How do you hold on to a protein surface that is greasy in some places and polar right next to them? Our target is the chemotaxis protein CheW from Gammaproteobacteria, and the site mixes exposed hydrocarbon and aromatic rings with polar side chains and open backbone. A binder has to cover the former while compensating the latter for any water it displaces.

Here is the target: MRTNGIVYRINNTLCATVTSEVSEVIQNAKAQSVPLTRPWLSGVIHVRGSIIPVTDFEAFINEQKGSAPEQVAPVPNDRSSNAIIIFNQDNWAYGIKISHILGLQNFEIDEIPDDVVLPNNLSDLREIVTGTATIYGEKAYLLSLPKLTNIRAFMQPHHF

And here is the starting binder, a 63-residue minibinder: NKKKKKKKKKFKKLLKELEKEAKKIKKEAKEKGEGKKEAFGFYEYFMGLYNAVKDFIKYLDSQ

Backbone model:
């Protein structure tokens, strides 16, 4: 099955989210910080009269693992950009800040084997991995961002 | 002092905005007939942010 998705990196893992799950992408937005919350909560942004919470996705993943970002070979030509991907779950909007967005691509979705070993960056996120694809000649992992709301820690940026 | 007063005013504005959003969430959850657990999850998210800002303002008042 071919689809369109937003392609990005989490540390050095290539990922994508299908555009049907993305409400919008906001570039160059700065979240207003919220004190006494987890470091991975970037804060809130204002969009059309609503306040949308924004999670720094890489920081969230790193905190869940308790580890430093994965170290890999130097990344070629860093033309990536920061953006906030907005998704909805049950009509409630959430923002995901991604520091390394590569753009839109069309790709073929492959089903993921039950016994696949996920990259370390995604080992705690198996619940949201829905498939794989080859993008830019590299294996990419499809992430369903709305499924993040099933992860307790994601829904509790104010604890501890 | 001027820095503390300016910071507190900024967070008081944020506090009001979070409260307004939490009320909107609660109202919309009731109108949709959603179960208490689902409405509680997202409502609790924003009330958690509200309480964090409220506690920080109290901290500033105690300095």
């Amino acid at each position: 099955m071919r689809t369109n998705g937003i392609v990005y990196r989490i540390n050095n893992t290539l990922c994508a989210t299908v555009t049907s799950e993305v409400s919008e992408v906001i570039q160059n937005a700065k979240a207003q910080s919220v004190p006494l919350t987890r470091p991975w909560l970037s804060g809130v942004i204002h969009v059309r009269g609503s306040i949308i919470p924004v999670t720094d996705f890489e920081a969230f993943i790193n905190e869940q693992k308790g580890s430093a970002p994965e170290q890999v070979a130097p990344v070629p030509n860093d033309r990536s950009s920061n953006a906030i991907i907005i998704f909805n779950q049950d009509n409630w909007a959430y923002g995901i800040k991604i520091s390394h967005i590569l753009g839109l691509q069309n790709f073929e979705i492959d089903e993921i084997p039950d016994d696949v070993v996920l990259p370390n960056n995604l080992s705690d996120l198996r619940e949201i991995v829905t498939g794989t694809a080859t993008i830019y000649g590299e294996k990419a992992y499809l992430l369903s961002l709305p499924k993040l709301t099933n992860i307790r820690a994601f829904m509790q940026p104010h604890h501890f | 002092n001027k820095k503390k007063k300016k910071k507190k005013k900024k967070f008081k504005k944020l506090l009001k905005e979070l409260e307004k959003e939490a009320k909107k969430i609660k109202k919309e959850a009731k109108e949709k007939g959603e179960g208490k657990k689902e409405a509680f999850g997202f409502y609790e998210y924003f009330m958690g942010l509200y309480n964090a800002v409220k506690d920080f303002i109290k901290y500033l008042d105690s300095q």

Every structure and every effect on binding that follows is computed, and none is measured.

The binder uses two helices. Helix 1 runs from the target's Q32 and P35, past strand residues H46, S50 and I51, to W92. Helix 2 returns from W92 and Y94, across P53, to the loop carrying V34, P35 and L36. Changes are always in the binder, and each mutant is compared with the best design so far, which I'll call the template.

We begin with K32N. As long as this change is included, the binder is predicted to track the template closely. Lysine 32, on helix 1, only grazes the target's D90 and N91, and asparagine makes no lasting contact. There seems little to lose here, and we keep the starting design.

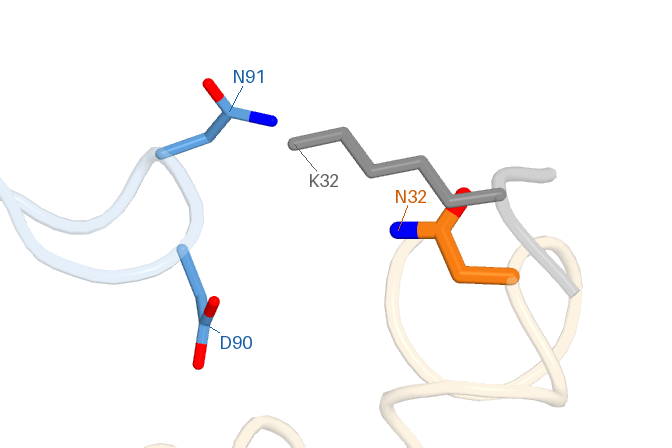
K32N beside the target's D90 and N91, with the old side chain gray, the new one orange and target residues blue. Each close-up shows one of several predicted models, with close polar atoms joined by dashes; a bond that most other predictions lack is treated as absent in the text.

The binder with E21L and L49M is predicted to underperform the template. On helix 1, leucine 21 lies against the target's I51 and W92, but cannot make the glutamate's hydrogen bond to the I51 backbone. On helix 2, methionine 49 keeps V34 and adds L41. Losing a backbone partner may outweigh the added nonpolar contact, though either change could be responsible.

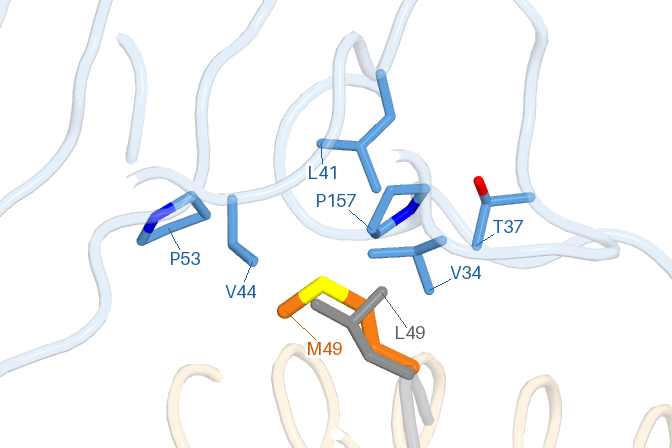
L49M among the target's V34, L41 and P53.

Now take E21K with A52S. Seemingly, this mutant's predicted affinity is higher than the template's. Lysine 21 hydrogen-bonds to the target's I51 backbone, as glutamate did, and also to S50. Serine 52, on helix 2, stays against L36 and adds a hydrogen bond to its backbone. Elsewhere, the binder's L18 meets I51 and its L49 reaches L41. Both new side chains plausibly help by satisfying polar groups, but we cannot divide the credit. We carry both forward as the new template.

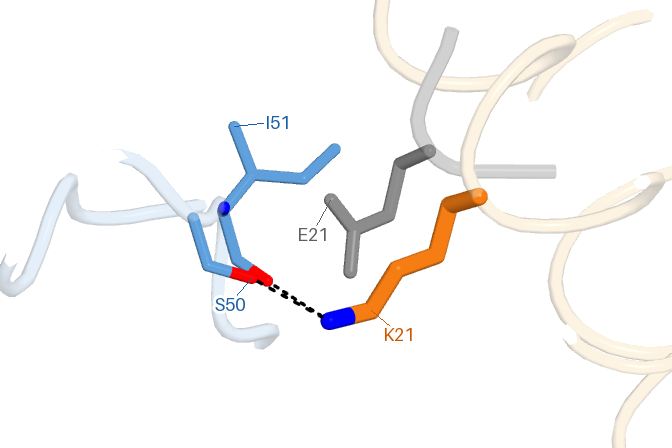
E21K with the target's S50 and I51.

As a result of E17D and L49E, predicted affinity decreases sharply. In the template, E17 on helix 1 hydrogen-bonds to the target's H46 and touches I51, while L49 sits among V34, L41 and P157. The mutant cannot be placed reliably, so I have no new contacts to describe. Aspartate may be too short, and a carboxylate is probably costly in those nonpolar surroundings.

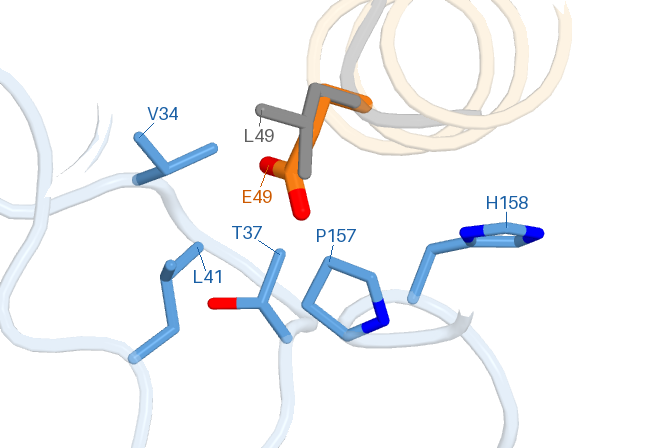
L49E, laid onto the template's pose, near the target's V34, L41 and P157.

F11Y on the target: probably a wash. Either ring on helix 1 rests against the target's P35. Aromatic faces suit proline rings, and the added hydroxyl finds no evident partner. We stay with phenylalanine.

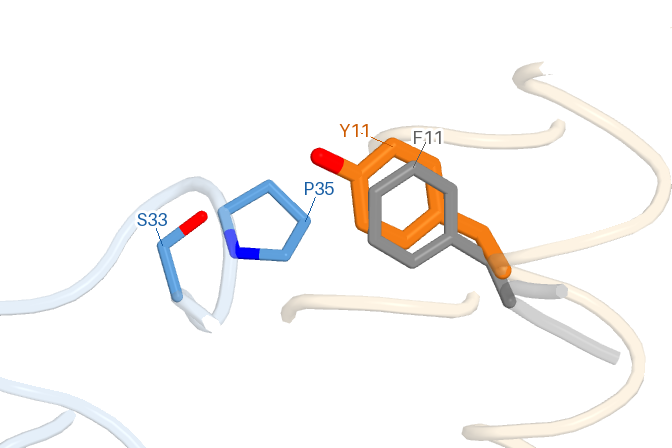
F11Y next to the target's S33 and P35.

As long as K10Y and K32Y are included, we expect the binder to underperform the template. Tyrosine 10, on helix 1, settles against the target's Q32, which the lysine only brushed, while tyrosine 32 just skims N91. The binder's L18 loses I51, but these contacts offer no clear explanation.

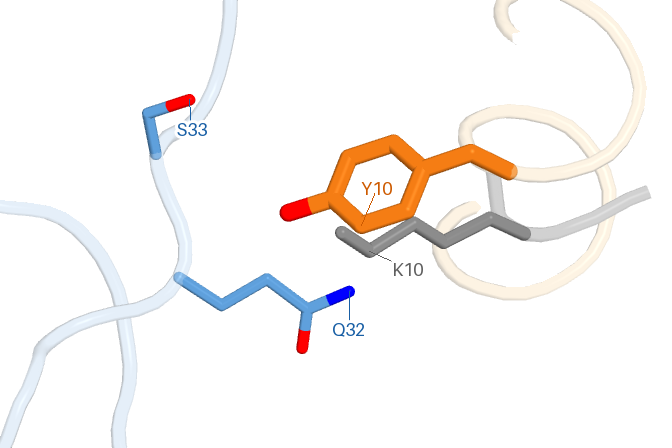
K10Y alongside the target's Q32 and S33.

The binder with K32Q and F56Y matches the template in the prediction. Glutamine 32 remains on the fringe, near the target's N91, and tyrosine 56 on helix 2 covers P35 and L36 just as phenylalanine does. The binder's L18 loses I51 here too, so that loss alone need not be costly. Neither change is kept.

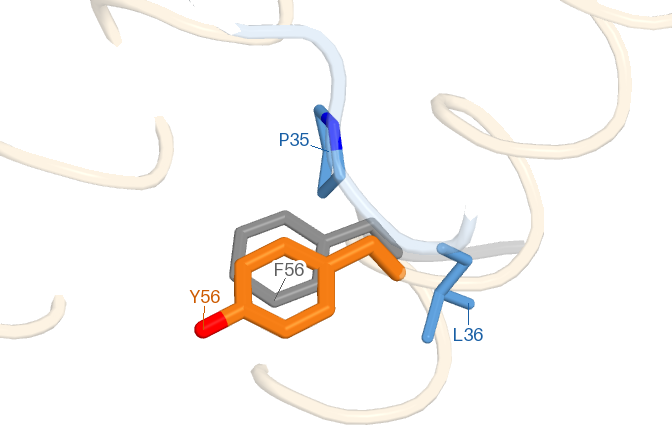
F56Y over the target's P35 and L36.

Next come K10N and E17Y. This mutant's computed affinity appears far lower than the template's. Asparagine 10, like lysine, hardly reaches the target's Q32. Tyrosine 17 leans on H46 and I51, but the hydrogen bond to H46 is gone, as is the one from the binder's K21 to S50. I suspect the ring disturbs this polar patch, although the pair prevents a firm assignment.

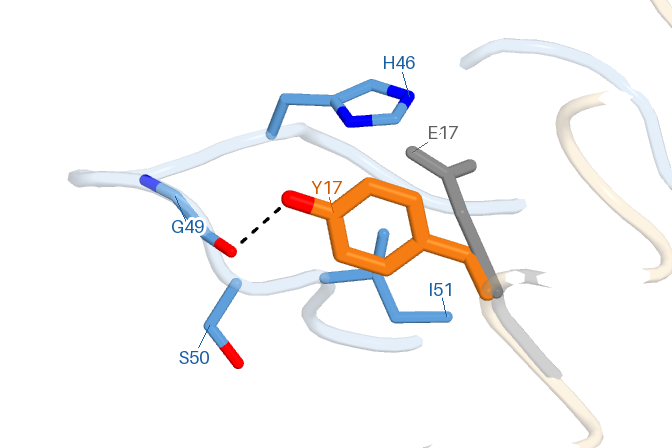
E17Y near the target's H46, S50 and I51.

As a result of F11W and L14N, modelled affinity falls steeply. These helix 1 positions normally cover the target's P35 and Q32, respectively, and the mutant has no trustworthy bound arrangement. Tryptophan may be too bulky, or asparagine may give up useful nonpolar surface and weaken the helix, which it favors much less than leucine does.

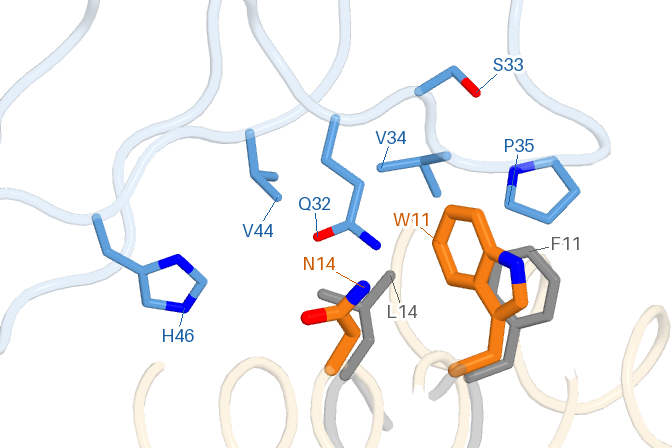
F11W and L14N by the target's Q32, V34 and P35.

E17H on the target: a probable impairment. Histidine still touches the target's H46 and I51, but without the glutamate's hydrogen bond. Because this change comes alone, it tells us something about position 17 itself: simply filling the space seems insufficient, even with the binder's K21 and K24 now reaching W92.

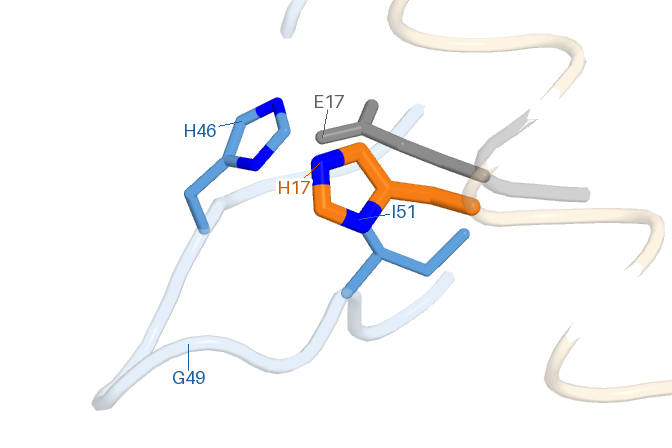
E17H facing the target's H46 and I51.

With L49F and F56Y included, the binder is expected to fall short of the template. Phenylalanine 49 keeps the target's L41 but trades V34 and P157 for P53 and V54, while tyrosine 56 adds V34 to P35 and L36. The binder shifts, its S52 lets go of L36, and its K21 loses S50. Since F56Y was tolerated in another pairing, I suspect the larger ring at 49.

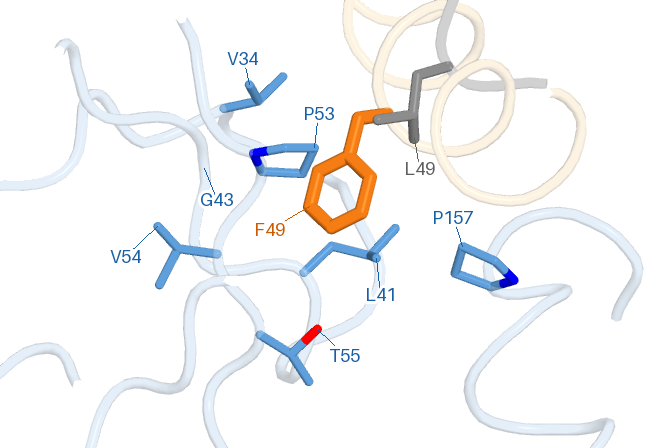
L49F among the target's L41, P53 and V54.

The binder with Y45V underperforms the template in the model. Valine, on helix 2, touches the same target residues as tyrosine: P53, M155 and P157. But it presumably covers less of them, and its branching suits a helix poorly. The binder's L18 and L49 also lose I51 and L41, respectively.

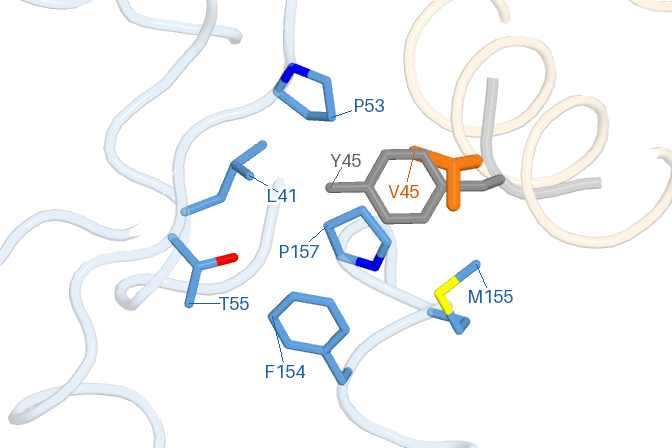
Y45V against the target's P53, M155 and P157.

Consider L14F with E28L. Seemingly, predicted affinity is much lower than the template's. Phenylalanine 14 extends beyond the target's Q32 to V34 and V44. Leucine 28, also on helix 1, lies against W92, where the template's glutamate only skirts N91. So there is more nonpolar contact, yet the binder's K21 loses its bond to S50. The new bulk may unseat the helix slightly, though the contacts hardly explain so large a drop.

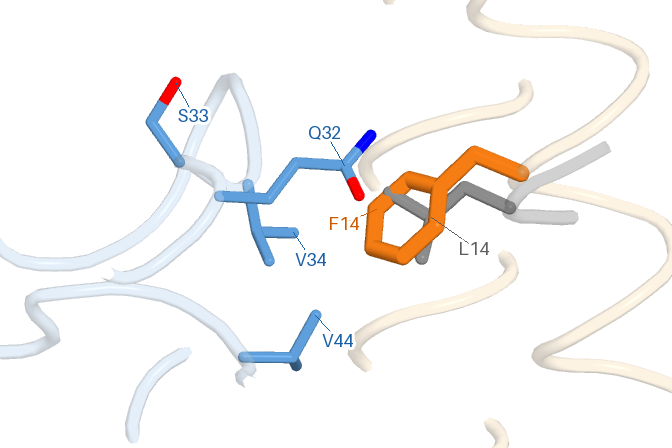
L14F with the target's Q32, V34 and V44.

As a result of E17L and L49A, expected affinity decreases greatly. Leucine 17 keeps the target's I51 but cannot hydrogen-bond to H46. Alanine 49 touches P53 in place of V34, L41 and P157. The binder moves, its F11 slides off P35, and its K21 loses both S50 and the I51 backbone. Weakening both helices' footholds at once may be what lets it slip.

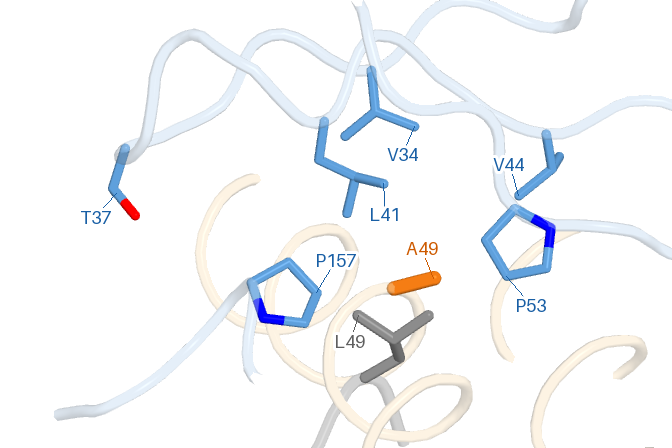
L49A near the target's V34, L41, P53 and P157.

E17K with K32F on the target: likely weaker binding, by prediction. Lysine 17 rests on the target's H46 without a hydrogen bond and leaves I51. Phenylalanine 32 finds no stable contact. Given how little other changes at 32 have seemed to matter, replacing the glutamate is the likelier cause.

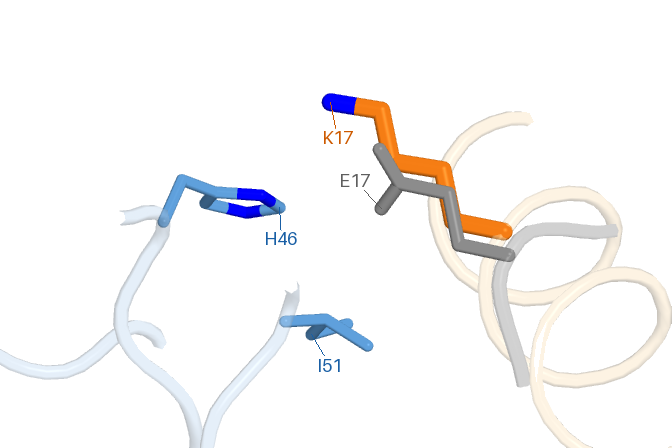
E17K beside the target's H46 and I51.

As long as D55F is included, the binder is predicted to trail the template. The aspartate on helix 2 scarcely meets the target's L36, whereas phenylalanine lies against it. That sounds like a good chemical match, and the contacts do not explain the outcome.

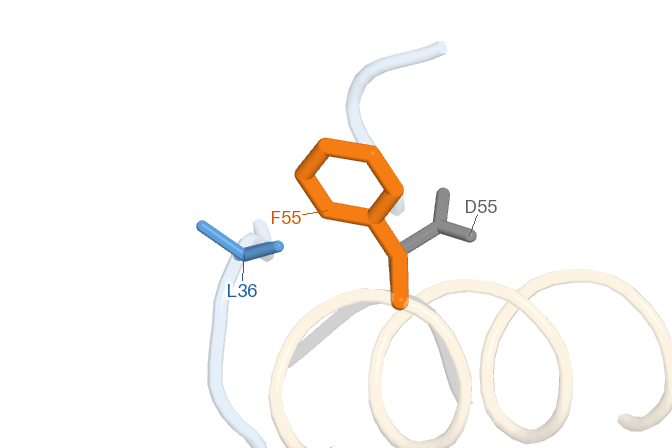
D55F next to the target's L36.

The binder with L49R is modelled to underperform the template. Arginine keeps the target's L41, gives up V34 and P157, and stretches past G43, V44 and P53 to hydrogen-bond with T55 and the V54 backbone. But the binder shifts, its K21 loses its bonds to S50 and I51, and its Y45 leaves P157. The new hydrogen bonds apparently do not repay the rearrangement.

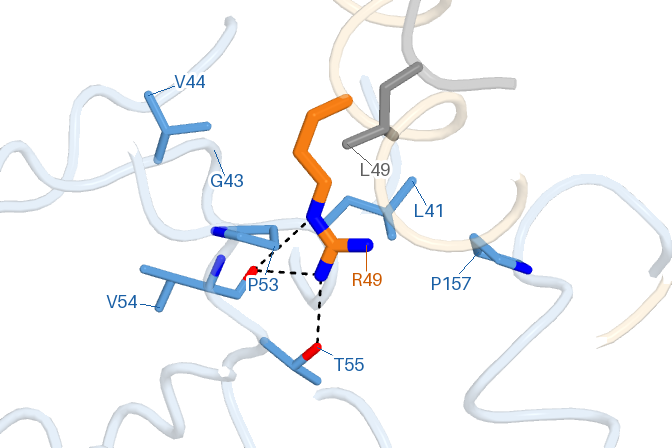
L49R with the target's L41, P53, V54 and T55.

What about E17R? Its predicted affinity seems lower than the template's. Notice that arginine does hydrogen-bond to the target's H46, so that bond cannot be the whole story. Position 17 and the binder's L18 both lose I51, and the binder's K21 loses the I51 backbone. Glutamate's length and negative charge may simply fit better, a helical turn from that lysine.

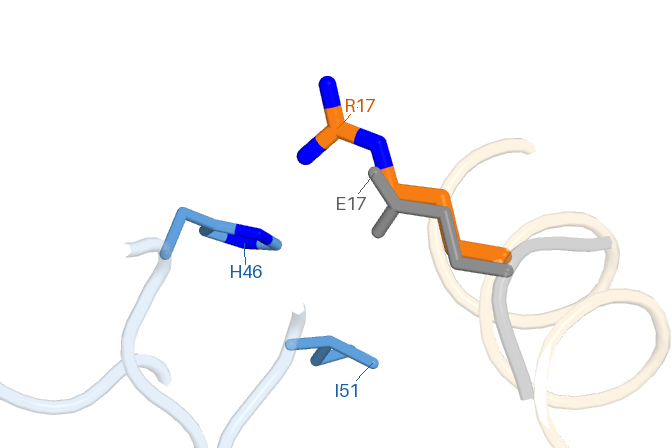
E17R by the target's H46 and I51.

As a result of F42H, predicted affinity increases. In the template, this helix 2 phenylalanine contacts the target's W92, T149 and M155. Histidine gives up M155, keeps the others, adds Q89, D90 and Y94, and hydrogen-bonds to D90 and Y94. The binder's Y45 and F46 also reach Y94, and its K24 meets W92. A flat ring with polar nitrogens seems well suited to this partly aromatic, partly polar corner. We keep it.

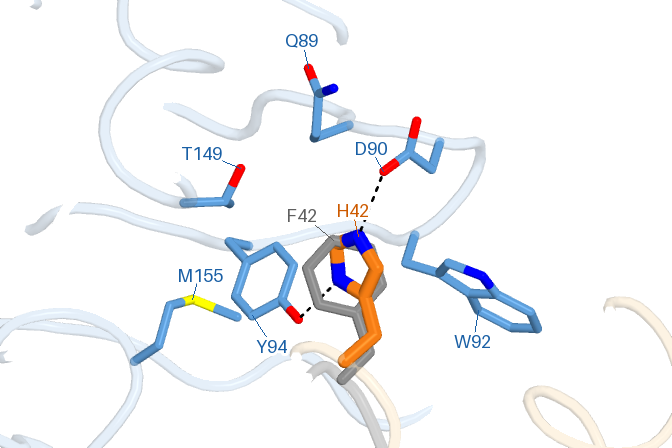
F42H among the target's Q89, D90, W92, Y94 and T149.

That gives us the best design, carrying E21K, F42H and A52S. It is predicted to bind far better than the starting design, with a confidently modelled interface.

Here is its sequence: NKKKKKKKKKFKKLLKELEKKAKKIKKEAKEKGEGKKEAFGHYEYFMGLYNSVKDFIKYLDSQ

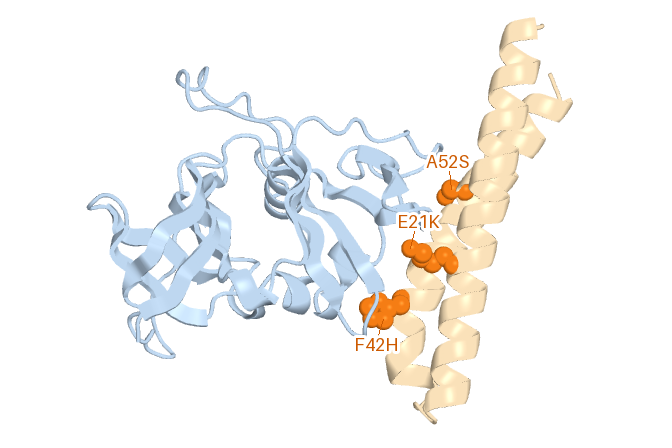
The whole final complex, with the target pale blue, the binder pale orange and the side chains changed from the start as orange spheres.

So what does this target want? The predictions favor a nonpolar center with well-placed hydrogen bonds around it. On helix 2, they favor leucine at 49 for the target's V34, L41 and P157, and a large ring at 45 over P53, Y94, M155 and P157, with the binder's F46 alongside. The target's P35 loop takes phenylalanine or tyrosine at binder positions 11 and 56, with V53 between them. The binder's L18 covers I51, and its K24, I25 and E28 flank W92.

For the polar groups, the predictions favor glutamate at 17 for the target's H46, and histidine at 42 for D90 and Y94. They also favor lysine at 21 for S50 and the I51 backbone, together with serine at 52 for the L36 backbone, a pair tested only jointly.

They argue against replacing the binder's E17 or L49, or shrinking Y45, and both mutants that altered L14 fare badly, though each has another change too. Position 32 appears to offer little. Adding hydrophobic bulk at the margins brings no predicted gain, and new contacts deserve particular suspicion when they shift the binder or pull its K21 away from the target's strand.